The target is the carrier domain of the non-reducing polyketide synthase atr1 from Stereocaulon alpinum.

Target sequence: NGAAKKLKSLIASYVGIAEDAISDDANIADLGVDSLAATELADEISNDFAKEIDGGELPMMTFGELCRIVAPEMAAK

Starting antibody Fv, numbered sequentially along the heavy (H:) and light (L:) chains: VH: EVQLLESGPGLVKPSQTLSLTCTVSGGPISGRLVQWSWIRQHPGKGLEWIGYIFYDGSTNYNPSLKSRVAMSVDTSKNQFSLTLSSVTAADTAVYYCARGNKVLKYFRIWGQGTLVTVSS VL: DIQMTQSPSSLSASVGDRVTIACRASQSIGDDLNWYQQKPGKAPKLLIYAADSLQSGVPSRFSGSGSGTDFTLTISSVRPEDFATYFCQQLDGSSATFGQGTKVDIK

A model of the two together, with the target as the first chain:
Amino acid sequence: NGAAKKLKSLIASYVGIAEDAISDDANIADLGVDSLAATELADEISNDFAKEIDGGELPMMTFGELCRIVAPEMAAK
Amino acid sequence: EVQLLESGPGLVKPSQTLSLTCTVSGGPISGRLVQWSWIRQHPGKGLEWIGYIFYDGSTNYNPSLKSRVAMSVDTSKNQFSLTLSSVTAADTAVYYCARGNKVLKYFRIWGQGTLVTVSS
Amino acid sequence: DIQMTQSPSSLSASVGDRVTIACRASQSIGDDLNWYQQKPGKAPKLLIYAADSLQSGVPSRFSGSGSGTDFTLTISSVRPEDFATYFCQQLDGSSATFGQGTKVDIK
Repeated sequence: NGAAKKLKSLIASYVGIAEDAISDDANIADLGVDSLAATELADEISNDFAKEIDGGELPMMTFGELCRIVAPEMAAK
Repeated sequence: EVQLLESGPGLVKPSQTLSLTCTVSGGPISGRLVQWSWIRQHPGKGLEWIGYIFYDGSTNYNPSLKSRVAMSVDTSKNQFSLTLSSVTAADTAVYYCARGNKVLKYFRIWGQGTLVTVSS
Repeated sequence: DIQMTQSPSSLSASVGDRVTIACRASQSIGDDLNWYQQKPGKAPKLLIYAADSLQSGVPSRFSGSGSGTDFTLTISSVRPEDFATYFCQQLDGSSATFGQGTKVDIK
């Protein structure tokens, strides 16, 4: 779960909250991520994890959903 | 995603100043956590981090090179640059620009590298 | 500065072999240890971050383990495209350092 830990650290840094305030079912918008921060965060996640994240969709996701996007994929696609 | 490309002279004479520019495409030089970095690799040896610059111009340099290194960023041209003064043959290396992240602590996006040879 | 020491400096392997590379930090870095693959004439490619997390697009035969000072990269069954040089790397807030590298050659 290094990806989840790194994602928590990244989000916490952007919004100025403690990492342990971020649970799997936390909605990203409820953490205080405004529209500008959501765009910046989505761009950073896309560039740093090589995944496509839309800044408009990010606030509507839970942290758990975000982790599943950036975690290793199943072998069967 | 962003892409990086190094440019500059491939041959520099001893005692002169080495100057390199990294051109960023596919996105702007921005991001409060992004470390726009220079890393070099000597022939047959490992990788040596030179330093990084943030989009606001603040820098952090390898202590062993700090007295000779300067970096700058030009957001209007979407470029960041390295100078290394008073070069010797020991500065011969492949120079990479790379995009790092202060929180993630790794470098995922690299330029292709440019060889700089210091020779008379 | 945190020193990163890799072992071995080189090794030979046959296709299908299990390959293990060690990296030791001179002081604890938690799990902030990354692994890179580099082929001749190319930039390093990030394989593993946070000690054991596989970067997107990296084959599952690569894995990482360890924490603190002792870390391991494992290739469970080496393929022809895996013959390359491997580097570990840490960033301790302001300075990055890399291991000296481990060259993996075909036997």

All structures and binding effects described here are model predictions, not experimental findings.

The first step examines H:N101->Y, and predicted binding is greatly diminished by it. In the parent sequence, this CDR-H3 asparagine forms a hydrogen bond with D48 of the target (target residues carry no prefix). With tyrosine, the complex cannot be modelled reliably, so the new contacts are unknown. A plausible reading is that the site suits a short polar side chain and has no room for a ring. The edit is discarded.

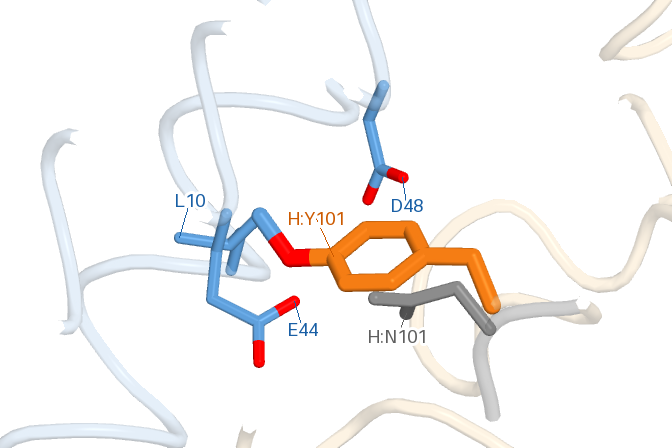
H:N101->Y near target L10, E44 and D48, with the old side chain in gray, the new one in orange and target residues in blue. Each close-up shows one of several predicted models, with close polar atoms joined by dashes; some don't hold up in repeat predictions, and the text doesn't count them.

The result for H:V34->W is much poorer predicted binding. The CDR-H1 valine only grazes E44, and the tryptophan variant yields no dependable binding geometry. The large indole may crowd the neighboring loops or the target surface, although there are no contacts to confirm this. Valine stays.

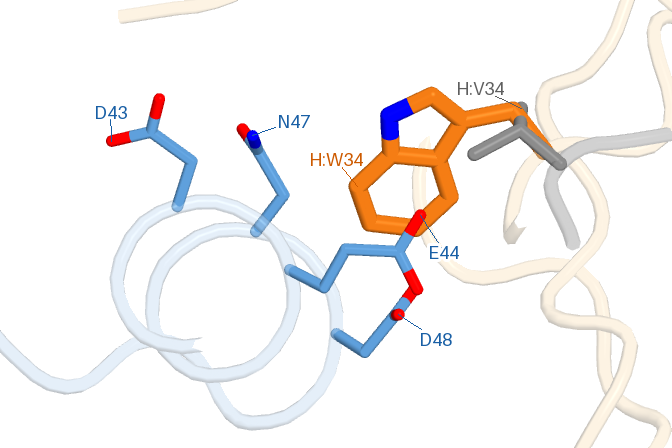
H:V34->W, laid onto the pose of the parent sequence, with target D43, E44, N47 and D48.

Consider H:L104->F, which sharply worsens binding in the model. The CDR-H3 leucine rests against K6, D48 and F49, bridging two helical stretches of the target. Phenylalanine is also hydrophobic, yet the position of the variant on the target becomes uncertain. This suggests that shape matters here, and that a rigid, flat ring fits less well than a branched aliphatic chain. The edit is dropped.

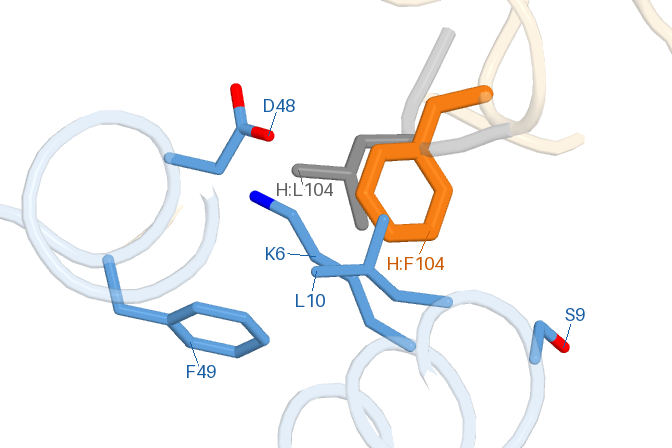
H:L104->F with target K6, S9, L10, D48 and F49.

For the L:S53->N variant, the predicted affinity declines. Asparagine keeps the hydrogen bond from this CDR-L2 position to the A3 backbone and adds packing against G2, while H:L33 gains contact with L10. However, the H:V103 backbone hydrogen bond to K6, the L:D31 salt bridge with K5 and the packing of L:Y49 on F49 all disappear. These losses elsewhere probably outweigh the gains, and serine is retained.

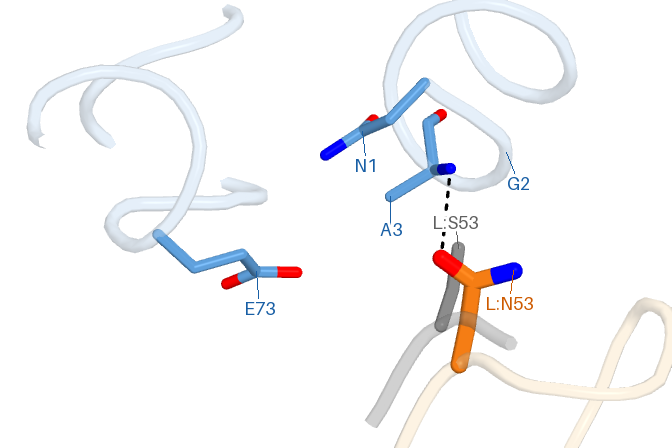
L:S53->N with target N1, G2, A3 and E73.

It would seem that H:G31->R leaves the computed affinity higher. The CDR-H1 glycine makes only marginal contact with E44. Arginine lies along E40 and E44 and forms salt bridges with D43 and E44, and H:R99 also gains a salt bridge with E44. A long, positively charged side chain complements this acidic helix face, which likely explains the gain. The edit enters the parent sequence.

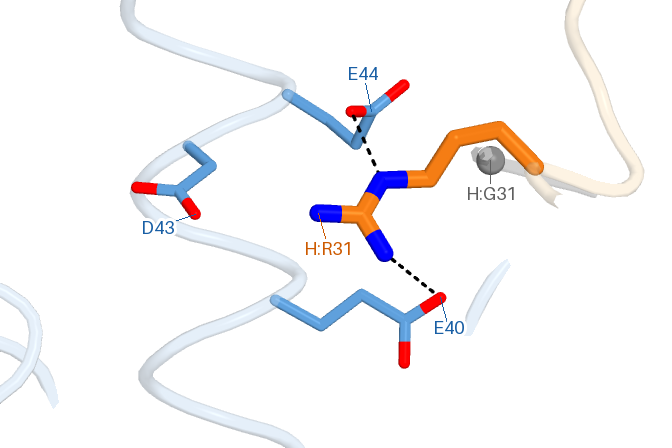
H:G31->R with target E40, D43 and E44.

The next step examines L:S53->Q, and predicted binding is essentially unaffected. Glutamine preserves the hydrogen bond to the A3 backbone and adds packing against G2 and A3, while H:N101 settles against D48. The losses seen with asparagine do not recur, so side-chain size alone does not explain that earlier decline. The added contacts bring no clear benefit, and the edit is not kept.

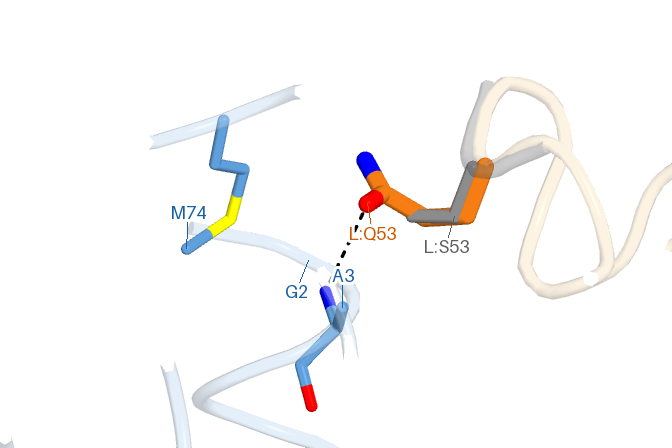
L:S53->Q with target G2, A3 and M74.

The outcome for L:Q55->Y is poorer predicted binding. In the current parent sequence, this CDR-L2 glutamine only brushes D48 and F49. Tyrosine hydrogen-bonds to the backbone of D48 and A50 and packs against D48, F49 and A50. At the same time, L:Y49 loses contact with F49 and L:S53 loses its hydrogen bond to A3. The new ring appears to gain its contacts at the expense of its neighbors, and glutamine stays.

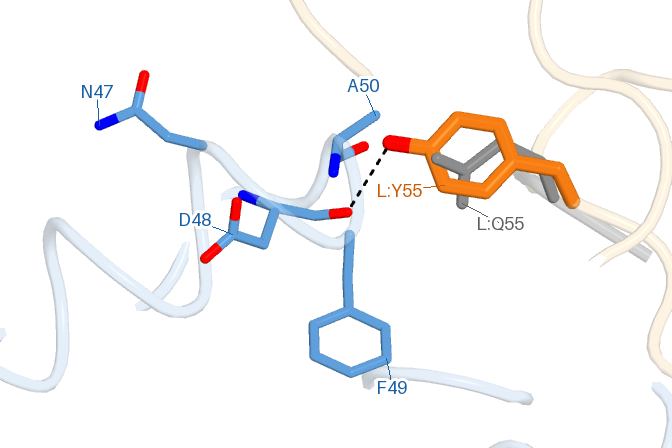
L:Q55->Y with target N47, D48, F49 and A50.

Consider H:F54->Y, which leaves modelled binding about the same. Neither ring at this CDR-H2 position touches the target consistently, so the added hydroxyl has no partner there. H:R32 loses its packing against Y14 without an evident cost. The parent sequence is unchanged.

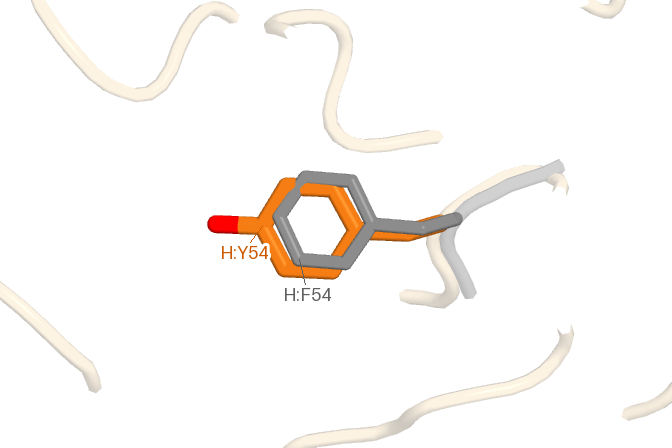
H:F54->Y, with no target residue close enough to be drawn.

For the L:Y49->S variant, the expected affinity falls. Although it belongs to the framework, this tyrosine lies against A3, K6 and F49. Serine makes no lasting contact with the target, and new packing between H:N101 and D48 does not compensate. The likely cause is the loss of a broad ring that covers the nonpolar parts of these residues. The edit is rejected.

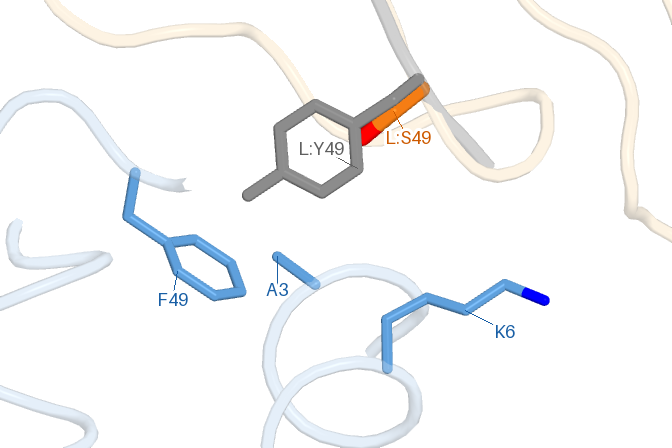
L:Y49->S with target A3, K6 and F49.

H:I109->D appears to leave the predicted affinity far lower. The CDR-H3 isoleucine packs against N47, whereas aspartate does not engage the target. H:V2 loses its backbone hydrogen bond to N47, L:Y49 loses F49, and the packing of H:R108 shifts from A50 to N47 and D48. Removing a hydrophobic support and adding negative charge near an acidic helix may both contribute. Isoleucine is retained.

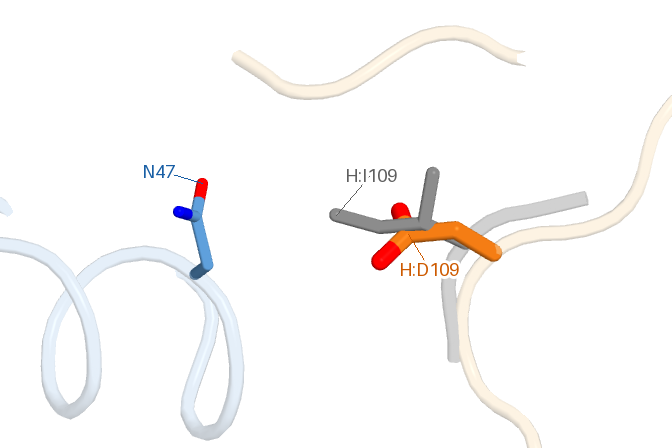
H:I109->D with target N47.

Here H:Y106->F is examined, and predicted binding is enhanced by it. The CDR-H3 tyrosine packs against D48 and hydrogen-bonds to its backbone. Phenylalanine gives up that bond but packs against both D48 and F49. L:Q55 now bonds to the D48 backbone, H:L104 gains a backbone hydrogen bond to K6, and H:R108 packs against D48. The contact of L:A50 with K6 and the bond from L:S53 to A3 are lost. Removing the hydroxyl may let the ring settle against F49 while glutamine satisfies the target backbone. The edit is carried forward alongside H:G31->R.

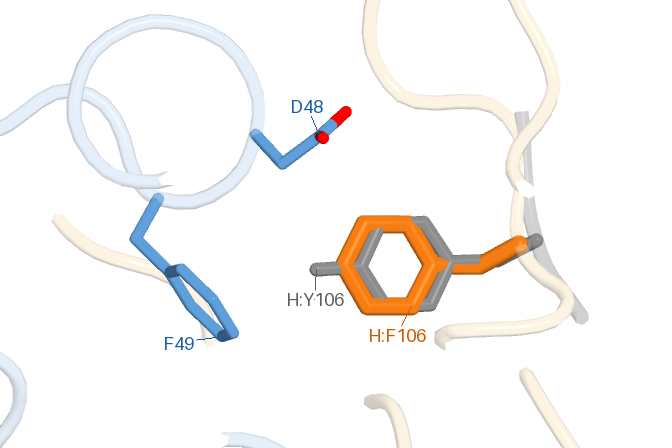
H:Y106->F with target D48 and F49.

The result for L:S53->T is no appreciable change in predicted binding. Serine now hydrogen-bonds to the G2 backbone, and threonine keeps this bond while adding packing against G2. As with glutamine, extra contact at the start of this target helix seems to add little. Serine remains.

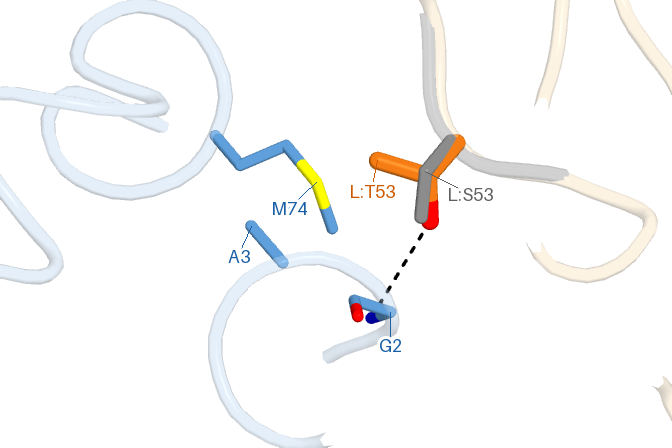
L:S53->T with target G2, A3 and M74.

Consider L:G93->D, which leaves computed binding much as it was. Neither glycine nor aspartate at this CDR-L3 position makes a persistent contact with the target. The added charge is probably too remote to matter, and the edit is not adopted.

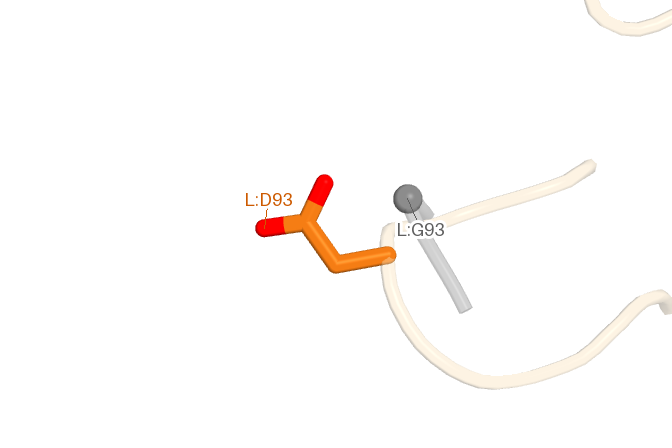
L:G93->D, with no target residue near enough to be shown.

For the L:Y49->T variant, the predicted affinity declines. Like serine, threonine fails to maintain the packing against A3, K6 and F49. L:A50 regains K6 and L:S53 regains its bond to A3, but the H:L104 backbone bond to K6 is lost, as is the packing of H:F106 on F49 and H:R108 on D48. Both substitutions suggest that a small hydroxyl-bearing side chain cannot replace the ring. Tyrosine stays.

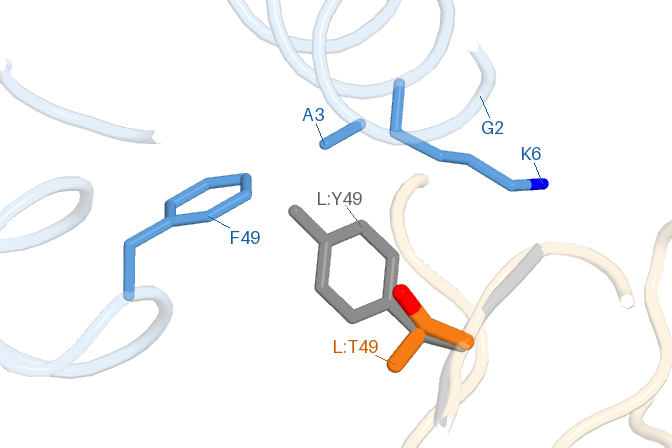
L:Y49->T with target G2, A3, K6 and F49.

It would seem that L:D31->W leaves the modelled affinity where it was. The CDR-L1 aspartate forms a salt bridge with K5, and tryptophan packs against the same lysine instead. H:L33 meanwhile trades contact with S13 for contact with E44. Lysine offers both a charged tip and an aliphatic stem, so the two ways of engaging it may be of similar value. Aspartate is kept.

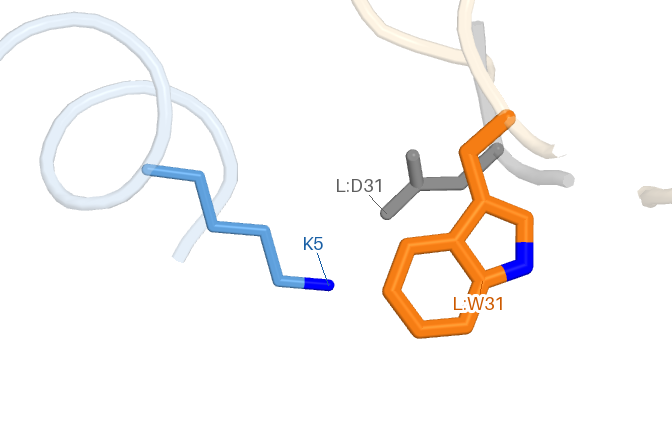
L:D31->W with target K5.

The next step examines H:L33->H, and predicted binding is improved by it. The CDR-H1 leucine packs against S13 and Y14. Histidine keeps the contact with Y14, adds packing against E44 and hydrogen-bonds to both S13 and E44. The imidazole seems well suited to this partly polar site, because it provides a packing surface while linking polar groups on two helices. The edit joins the parent sequence.

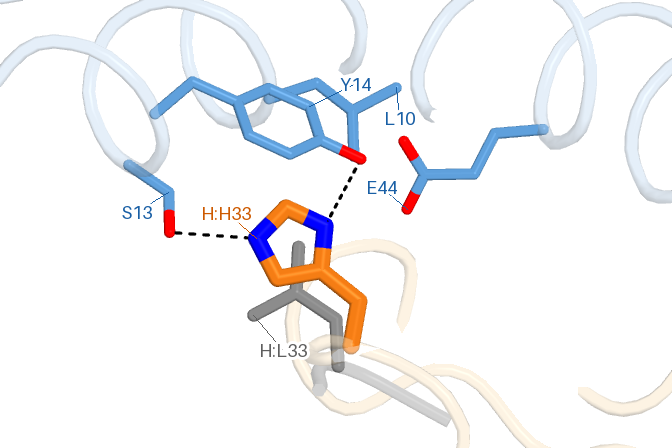
H:L33->H with target L10, S13, Y14 and E44.

The outcome for H:L104->Q is poorer predicted binding. Glutamine keeps the backbone hydrogen bond to K6 and the packing against K6, D48 and F49, and it adds a hydrogen bond to D48. However, it loses the contact that leucine now makes with L10, while H:R31 loses its packing on E40 and H:R108 its packing on D48. Together with the phenylalanine result, this suggests that the site needs both the nonpolar character and the shape of leucine. The edit is discarded.

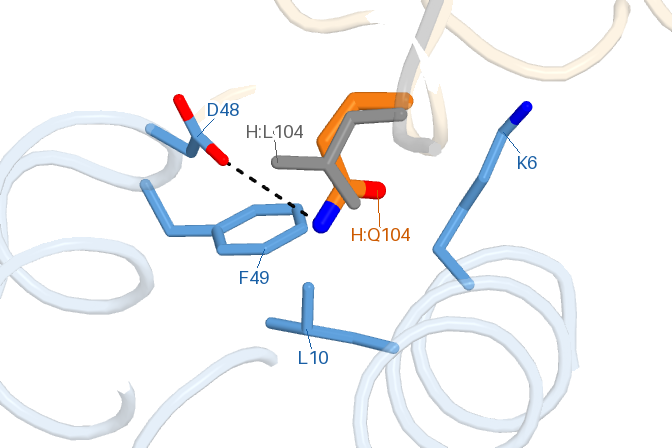
H:L104->Q with target K6, L10, D48 and F49.

The best design carries H:G31->R, H:L33->H and H:Y106->F. It is predicted to bind far better than the starting antibody, and its interface is modelled with confidence.

Final sequence: VH: EVQLLESGPGLVKPSQTLSLTCTVSGGPISRRHVQWSWIRQHPGKGLEWIGYIFYDGSTNYNPSLKSRVAMSVDTSKNQFSLTLSSVTAADTAVYYCARGNKVLKFFRIWGQGTLVTVSS VL: DIQMTQSPSSLSASVGDRVTIACRASQSIGDDLNWYQQKPGKAPKLLIYAADSLQSGVPSRFSGSGSGTDFTLTISSVRPEDFATYFCQQLDGSSATFGQGTKVDIK

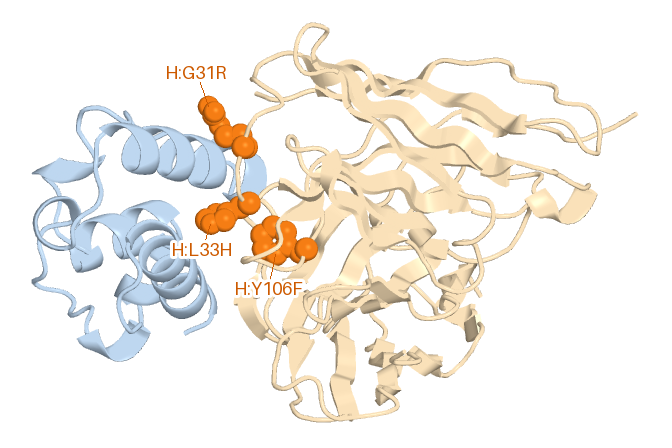
The final complex, with the target in pale blue, the binder in pale orange and the side chains that differ from the start as orange spheres.

On this target, the predictions favor close nonpolar packing around K6, L10 and F49. This is supplied by leucine at H:104, phenylalanine rather than tyrosine at H:106 and the aromatic ring of L:Y49, with H:V103 covering S9 and L10. Nearby, N47 is held by H:I109, H:V2, H:R99 and H:R108, and the hydrophobic side chain at H:109 appears worth preserving.

Along the acidic helix from E40 to D48, the predictions favor positive charges and hydrogen-bond donors. H:R31 pairs with D43, H:R32 with E40 and H:R99 with D48. The compact polar side chains of H:H33 and H:N101 both bond to E44, and also to S13 and D48, respectively. On the light chain, L:D32 pairs with K6, L:Q55 bonds to the D48 backbone, and K5 accepts either aspartate or tryptophan at L:31. Serine, threonine and glutamine serve about equally well at L:53, and the edits away from the interface, at H:54 and L:93, make little difference.

The predictions disfavor the aromatic replacements tried at H:34, H:101, H:104 and L:55, as well as glutamine at H:104, aspartate at H:109, asparagine at L:53 and small side chains at L:49. Overall, they favor side chains that match the local chemistry of the target without disturbing the contacts already made by CDR-H3 and L:Y49.